Edits to a minibinder against Xanthomonas TonB

The target is the energy transducer TonB from Xanthomonas: PPPAPPAPPLPEDAAPGAPGSAAPSKAPVAGGDRPVPIEGQMRPPRYPSAALRRGDAGDVVVRVDVDATGNPGGVTLVQRSGSRDLDRAAMEAVRHWRFHPAQRNGQPVAGSTDIPFEFKPAQ

The starting binder is: SEEKQQKLHELRFLLVMAIFLIAVKTEAVESGGALADLYRKEIIRLKERYPITEREYKEVKAQ

This is the structural model for those sequences.
Amino acid sequence: PPPAPPAPPLPEDAAPGAPGSAAPSKAPVAGGDRPVPIEGQMRPPRYPSAALRRGDAGDVVVRVDVDATGNPGGVTLVQRSGSRDLDRAAMEAVRHWRFHPAQRNGQPVAGSTDIPFEFKPAQ
Amino acid sequence: SEEKQQKLHELRFLLVMAIFLIAVKTEAVESGGALADLYRKEIIRLKERYPITEREYKEVKAQ
């Protein structure tokens, strides 16, 4: 039995309205078609006040799983900064971002991408 | 002040991210990716908005 919304996607439990939606797999998406953050939709991570006072600094790389609609899902640390507060801030930030989804043969698909963050004290 | 440091952090983040986006979008254009035409326009806009030096671009791309 279809869900109430007519659209779009369509009635059915397997919801075929989603364009090529699939869980990320071990099969890689070519680098030219991996997900890319949308530039107006990249709210900067906050530098946590406690980390700023301590002078914590470092680089974080997070891997973001992006679905076929451009929404972020799972977030994994690929490279830690050495400060748990900074790592958490980077992971938190990407949860609010939107992405151009990965593409396969011109079709949006799920994929993943690595996002670097740099935390430097200003002075 | 802490507010000034947050603002500087945000500006630096945006610069670094612009460089990252240019790099990945350039790779997509060079490999004939599906969004290449869109990315060409976005690369131009990023370069106009952010004063990115060649040295900074190479440092980010090497990551």

Binding was never measured, and every structure and outcome described here is a computed prediction.

1. S31Q ties in predicted binding with the starting design, which remains the running best. Binder S31, on the first helix, only grazes target G32. The longer glutamine hydrogen-bonds to the backbone of target G31 and G32, but these bonds bring no evident benefit.

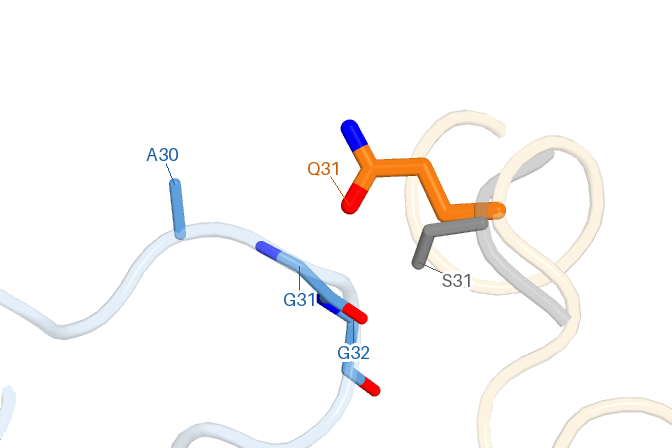
S31Q beside target A30, G31 and G32, with the old side chain gray, the new one orange and target residues blue. The close-ups each come from a single predicted structure, whose polar contacts are dashed; the text counts only contacts that most of the models share.

2. With E42L, the running best is predicted to remain the far better binder. Binder E42, on the second helix, lies near the like-charged target E39 but hydrogen-bonds to target H100. Leucine removes both the charge and the bonding capacity, and the mutant cannot be placed reliably on the target, so the cause remains uncertain.

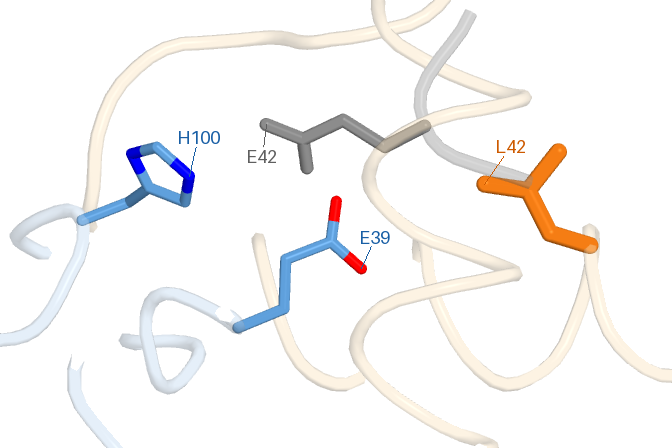
E42L laid onto the earlier pose, with target E39 and H100.

3. The S31A mutant is predicted to associate with the target much more readily and becomes the running best. Where serine brushed target G32, alanine rests against target G31. Glycines leave their backbone exposed, and a methyl group may fit there better than polar serine or glutamine. Alanine's preference for helices could also help.

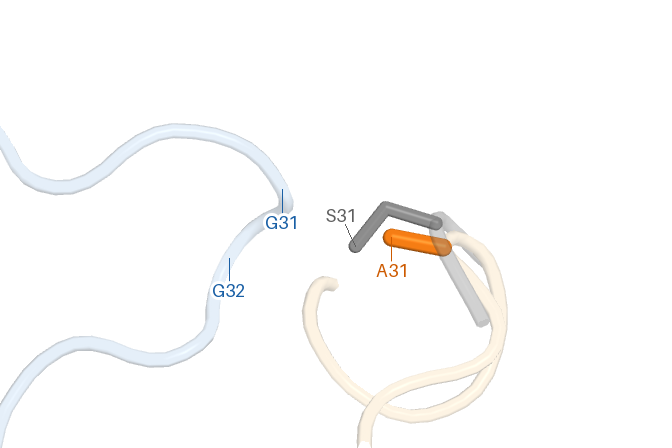
S31A with target G31 and G32.

4. Predicted affinity is severely compromised by L21D. Binder L21, on the first helix, lies against target P37, E39 and M42, of which aspartate retains only M42. Binder A34 also leaves target Q103, and new contacts, including a hydrogen bond from binder K25 to the target P37 backbone, do not compensate. A short, charged group probably suits neither the greasy proline and methionine nor the nearby acid.

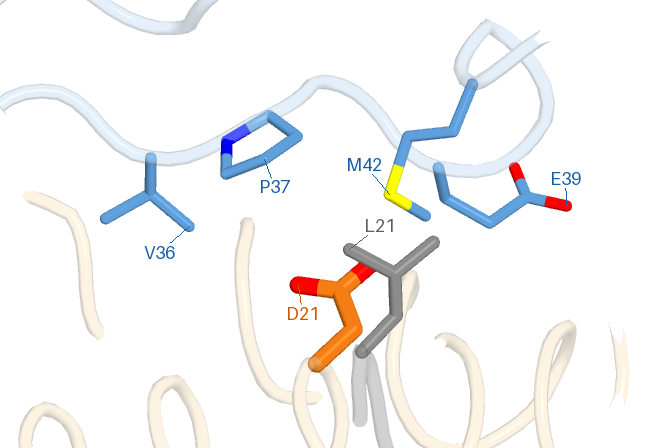
L21D with target V36, P37, E39 and M42.

5. E27Y loosens the modelled grip on the target. Binder E27, on the first helix, has no persistent target contact at this stage, and tyrosine merely skims target A30 while the binder shifts position. The ring finds little to lie against, although the contacts do not establish why binding should suffer.

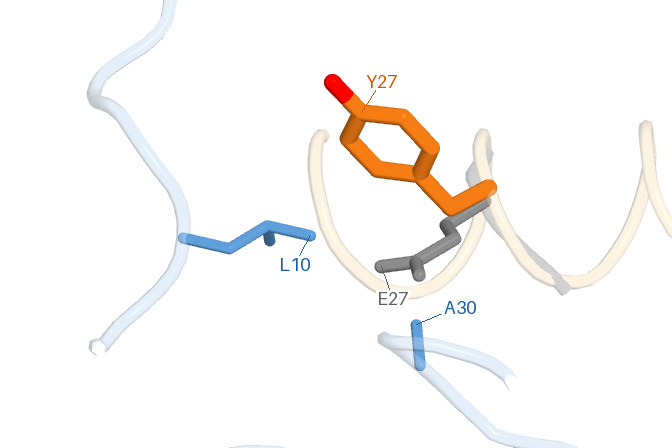
E27Y with target L10 and A30, the old binder laid onto the new pose.

6. Q5H comes out level with the running best in predicted binding and is not kept. Binder Q5, early in the first helix, touches target L52 and A122 and hydrogen-bonds to the A122 backbone. Histidine keeps both neighbours, adds target Y47 and bonds to the target K120 backbone instead. Binder L8 loses target A122, while binder R12 escapes the like charge of target K120. These exchanges appear to cancel.

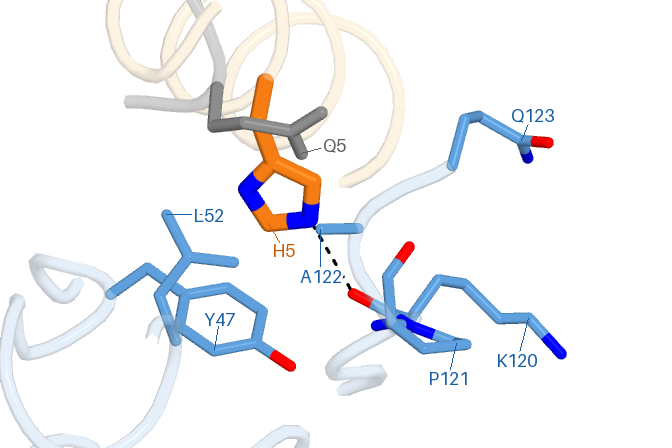
Q5H with target Y47, L52, K120, P121 and A122.

7. If V24Y is adopted, the design is expected to bind far worse than the running best. Binder V24, on the first helix, touches target V36 only lightly. Tyrosine presses against it more fully, but binder F20 loses target I115. The bulky ring may disturb the hydrophobic packing one helical turn away.

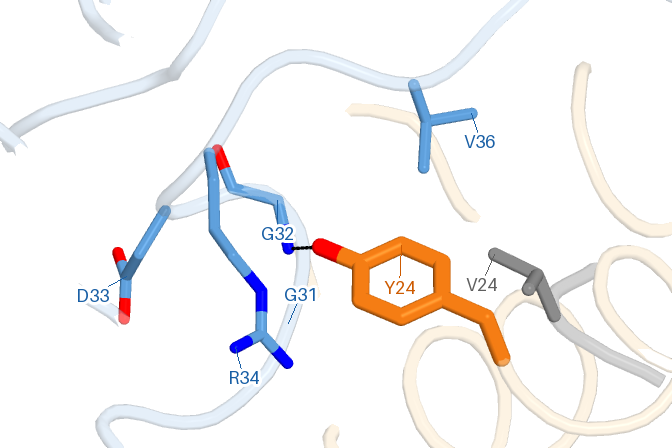
V24Y with target G32, D33, R34 and V36.

8. The G33R mutant is predicted to associate far less readily than the running best. Binder G33, in the loop between the helices, just reaches target D33. Arginine could in principle pair with that acid, but no dependable binding position emerges. The loop may need glycine's small size or backbone freedom.

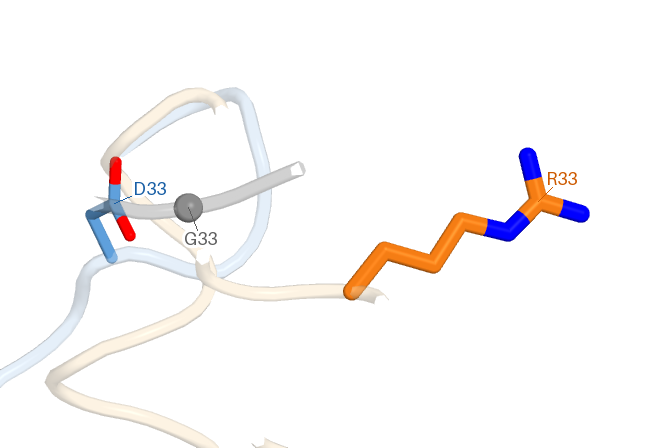
G33R laid onto the earlier pose, with target D33.

9. Predicted affinity improves with L14E, which joins S31A in the running best. Neither residue at this first-helix position holds a lasting target contact, so the effect is presumably indirect. The binder repositions, bringing its R12 against target E118 and its M17 against target W97. Meanwhile binder E10 leaves target P44, and binder A34 and L35 leave target Q103. The new seating may be more favorable, though the contacts do not show how glutamate produces it.

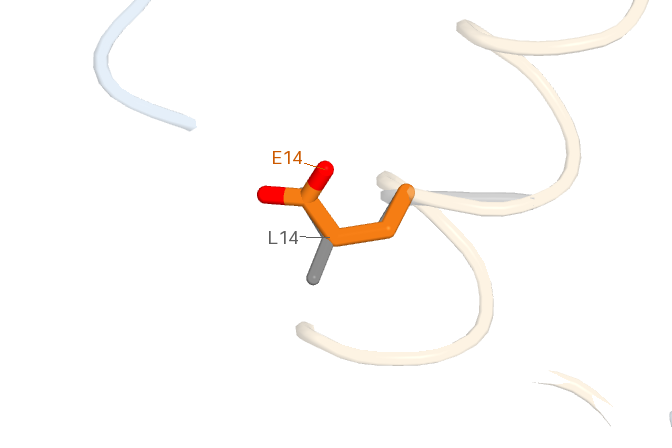
L14E, the old binder laid onto the new pose, with no target residue near enough to draw.

10. Y50F neither tightens nor loosens the predicted grip appreciably, and tyrosine stays. Binder Y50, on the second helix, lies on target P16 and P19. Phenylalanine, lacking only the hydroxyl, holds neither steadily, and binder R12 loses its packing on target E118. These contacts seem to contribute little.

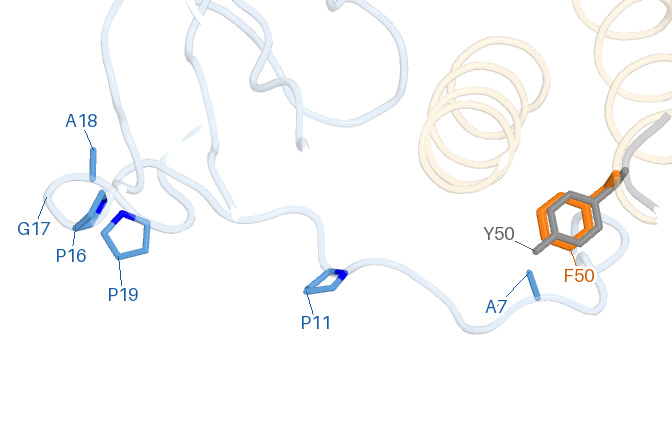
Y50F with target P11, P16, G17 and P19.

11. R45P against the running best is a predicted tie, so arginine is retained. Binder R45, on the second helix, forms a salt bridge with target E39. Proline makes no regular contact, while binder A34 regains target Q103. The bridge appears dispensable, and even a residue that usually disrupts helices is tolerated.

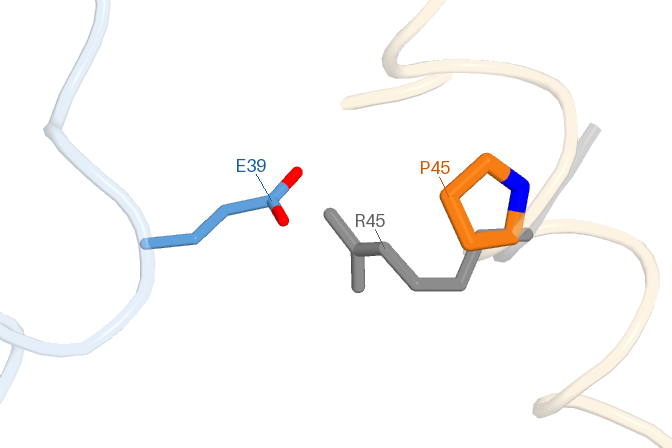
R45P with target E39.

12. With Y50V, the running best is expected to be roughly matched as a binder, and it stays in place. The small, branched valine gives up the contacts with target P16 and P19, and binder Q6 loses target R46. Position 50 apparently does not require an aromatic ring.

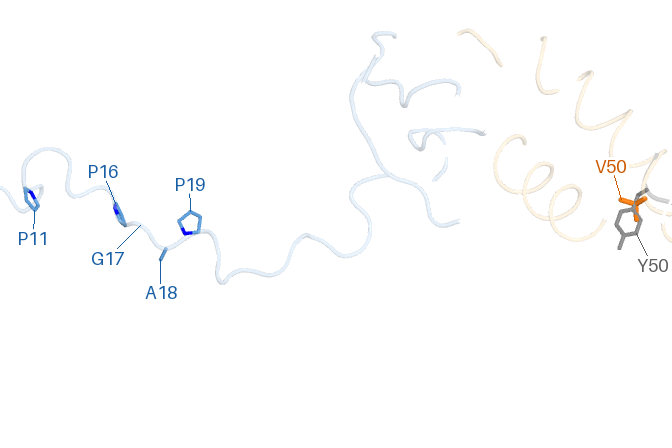
Y50V with target P11, P16, G17 and P19.

13. The E42K mutant is predicted to associate much less readily than the running best. Replacing binder E42 with lysine might seem to turn repulsion from target E39 into attraction, yet lysine scarcely reaches it. The binder moves, its F13 gains target M42, and its R45 loses the bridge to target E39. R45P lost that bridge without harm, so this is an insufficient explanation. Together with E42L, the result suggests that glutamate has a role the contacts do not reveal.

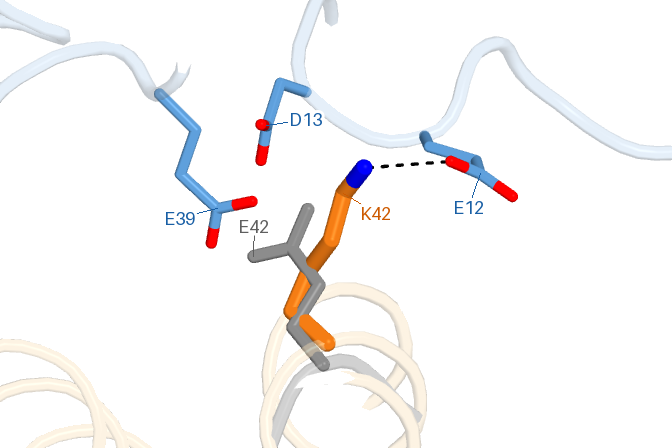
E42K with target E12, D13 and E39, the old binder laid onto the new pose.

14. Predicted affinity is essentially unaltered by F20Y, which is not carried forward. Binder F20, on the first helix, sits against target P37 and the strand residues D114, I115 and P116. Tyrosine keeps all but D114 and hydrogen-bonds to target T113, while a shift in position brings binder V16 onto target P116. The shared ring probably matters more than the added hydroxyl.

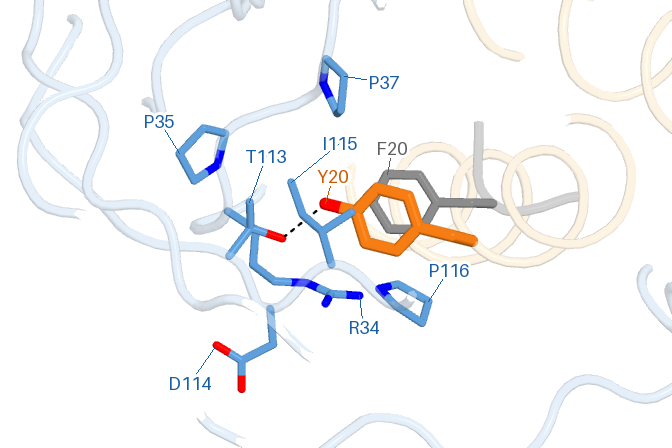
F20Y with target P37, T113, D114, I115 and P116.

15. K61A leaves the modelled grip about the same, and the running best stands. Neither lysine nor alanine at the end of the binder's second helix engages the target consistently, which fits the indifference to lost length and charge.

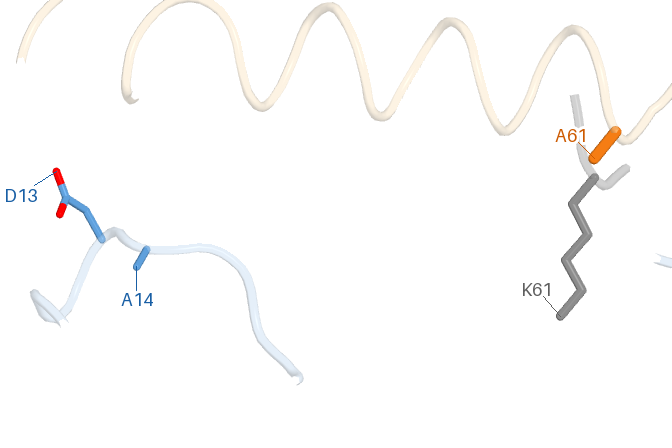
K61A with target D13 and A14.

16. Y50Q draws even with the running best in predicted binding and is set aside. Glutamine also lets go of target P16 and P19, while binder F13 gains target M42. Aromatic, aliphatic and polar replacements fare alike, suggesting that this proline-rich target loop offers little anchorage to position 50.

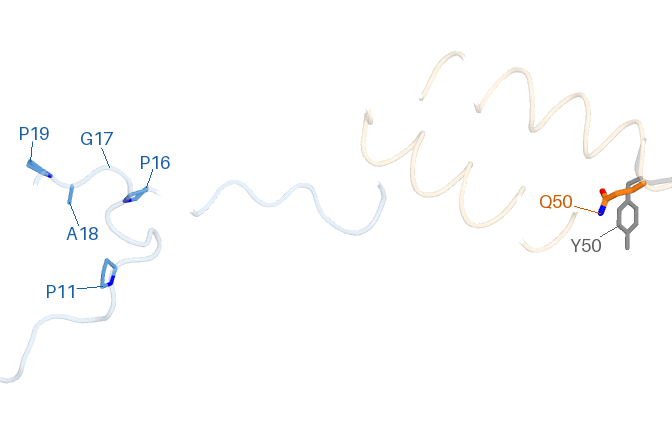
Y50Q with target P11, P16, G17 and P19.

17. If L21Y goes ahead, the running best is predicted to be the better binder. Tyrosine keeps target P37 and M42 and trades target E39 for V36, but the binder is displaced. Its M17 loses target W97, and its F20 loses target P37 and I115. Gains at target P44, H100 and Q103 do not make up for this. With aspartate also unfavorable, the site seems to prefer a medium-sized hydrophobic side chain.

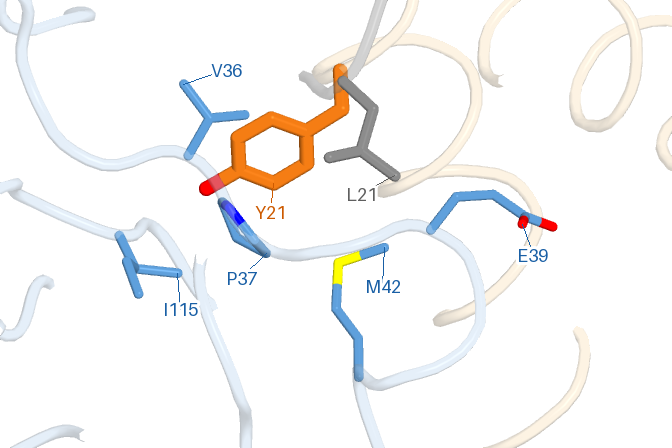
L21Y with target V36, P37, E39, M42 and I115.

18. The R49Q mutant is predicted to associate about as readily as the running best, which is retained. This position on the binder's second helix has no stable target partner with either residue, so its positive charge seems unimportant for binding.

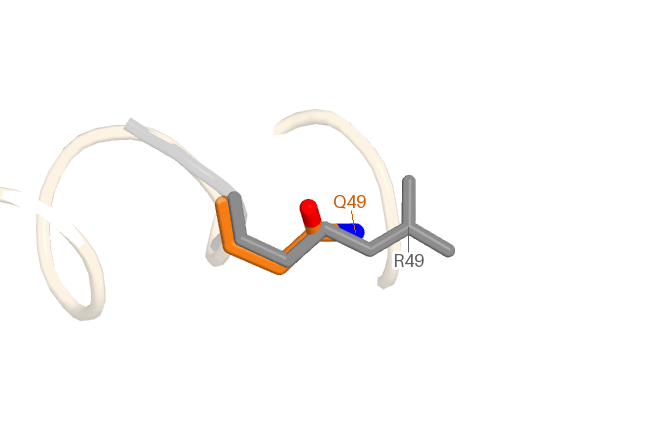
R49Q, with no target residue near enough to draw.

19. Predicted affinity is little changed by E2D, and glutamate stays. Binder E2, at the start of the first helix, hydrogen-bonds to target S49 and rests on target S49 and L52. The shorter aspartate keeps the charge but only brushes L52, suggesting that these peripheral contacts carry little weight.

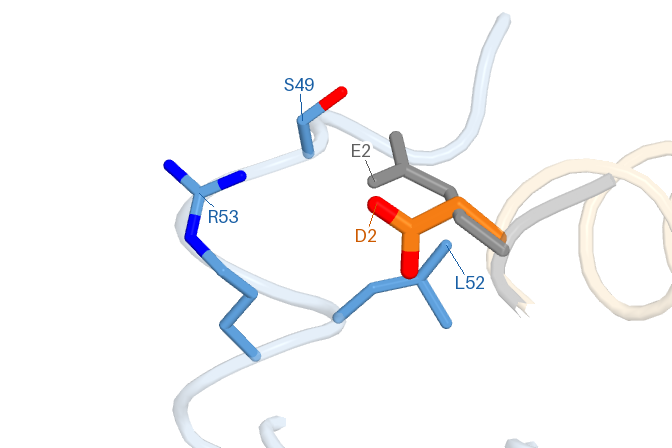
E2D with target S49, L52 and R53.

The overall best design carries S31A and L14E. It has a confidently modelled interface and is predicted to bind far better than the starting design.

Its sequence is: SEEKQQKLHELRFELVMAIFLIAVKTEAVEAGGALADLYRKEIIRLKERYPITEREYKEVKAQ

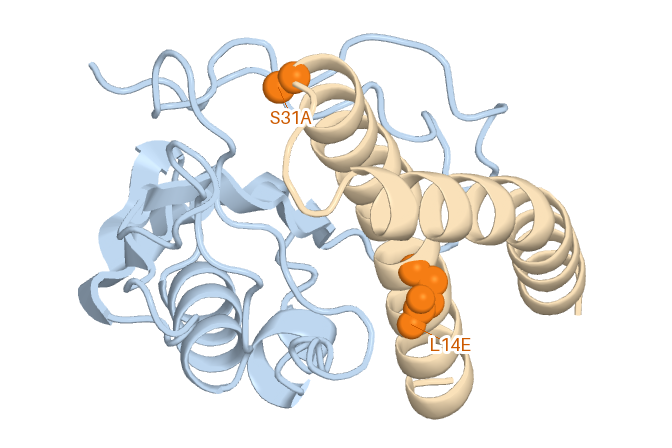
The final complex, with the target pale blue, the binder pale orange and side chains that differ from the start as orange spheres.

The predictions favor a binder whose first helix lays a hydrophobic face across the target. At binder position 20 they support an aromatic ring against target P37, I115 and P116. At position 21 they favor leucine against target P37, E39 and M42, and at position 24 a compact valine beside target V36. Binder F13 and M17 extend this face over target P44, M42, W97 and F117, while binder Q6 and H9 hydrogen-bond to the target backbone, although none of these positions was varied.

The models also favor alanine at binder position 31, glycine at 33 and glutamate at 14, 27 and 42, with E27 forming a salt bridge to target R34 in the final complex. Positions 2, 5, 45, 49, 50 and 61 tolerate the replacements tried. The predictions argue against tyrosine at 21, 24 or 27, aspartate at 21, arginine at 33, and leucine or lysine at 42. On this target, an added hydrogen bond or an apparently complementary charge is not enough to improve predicted binding.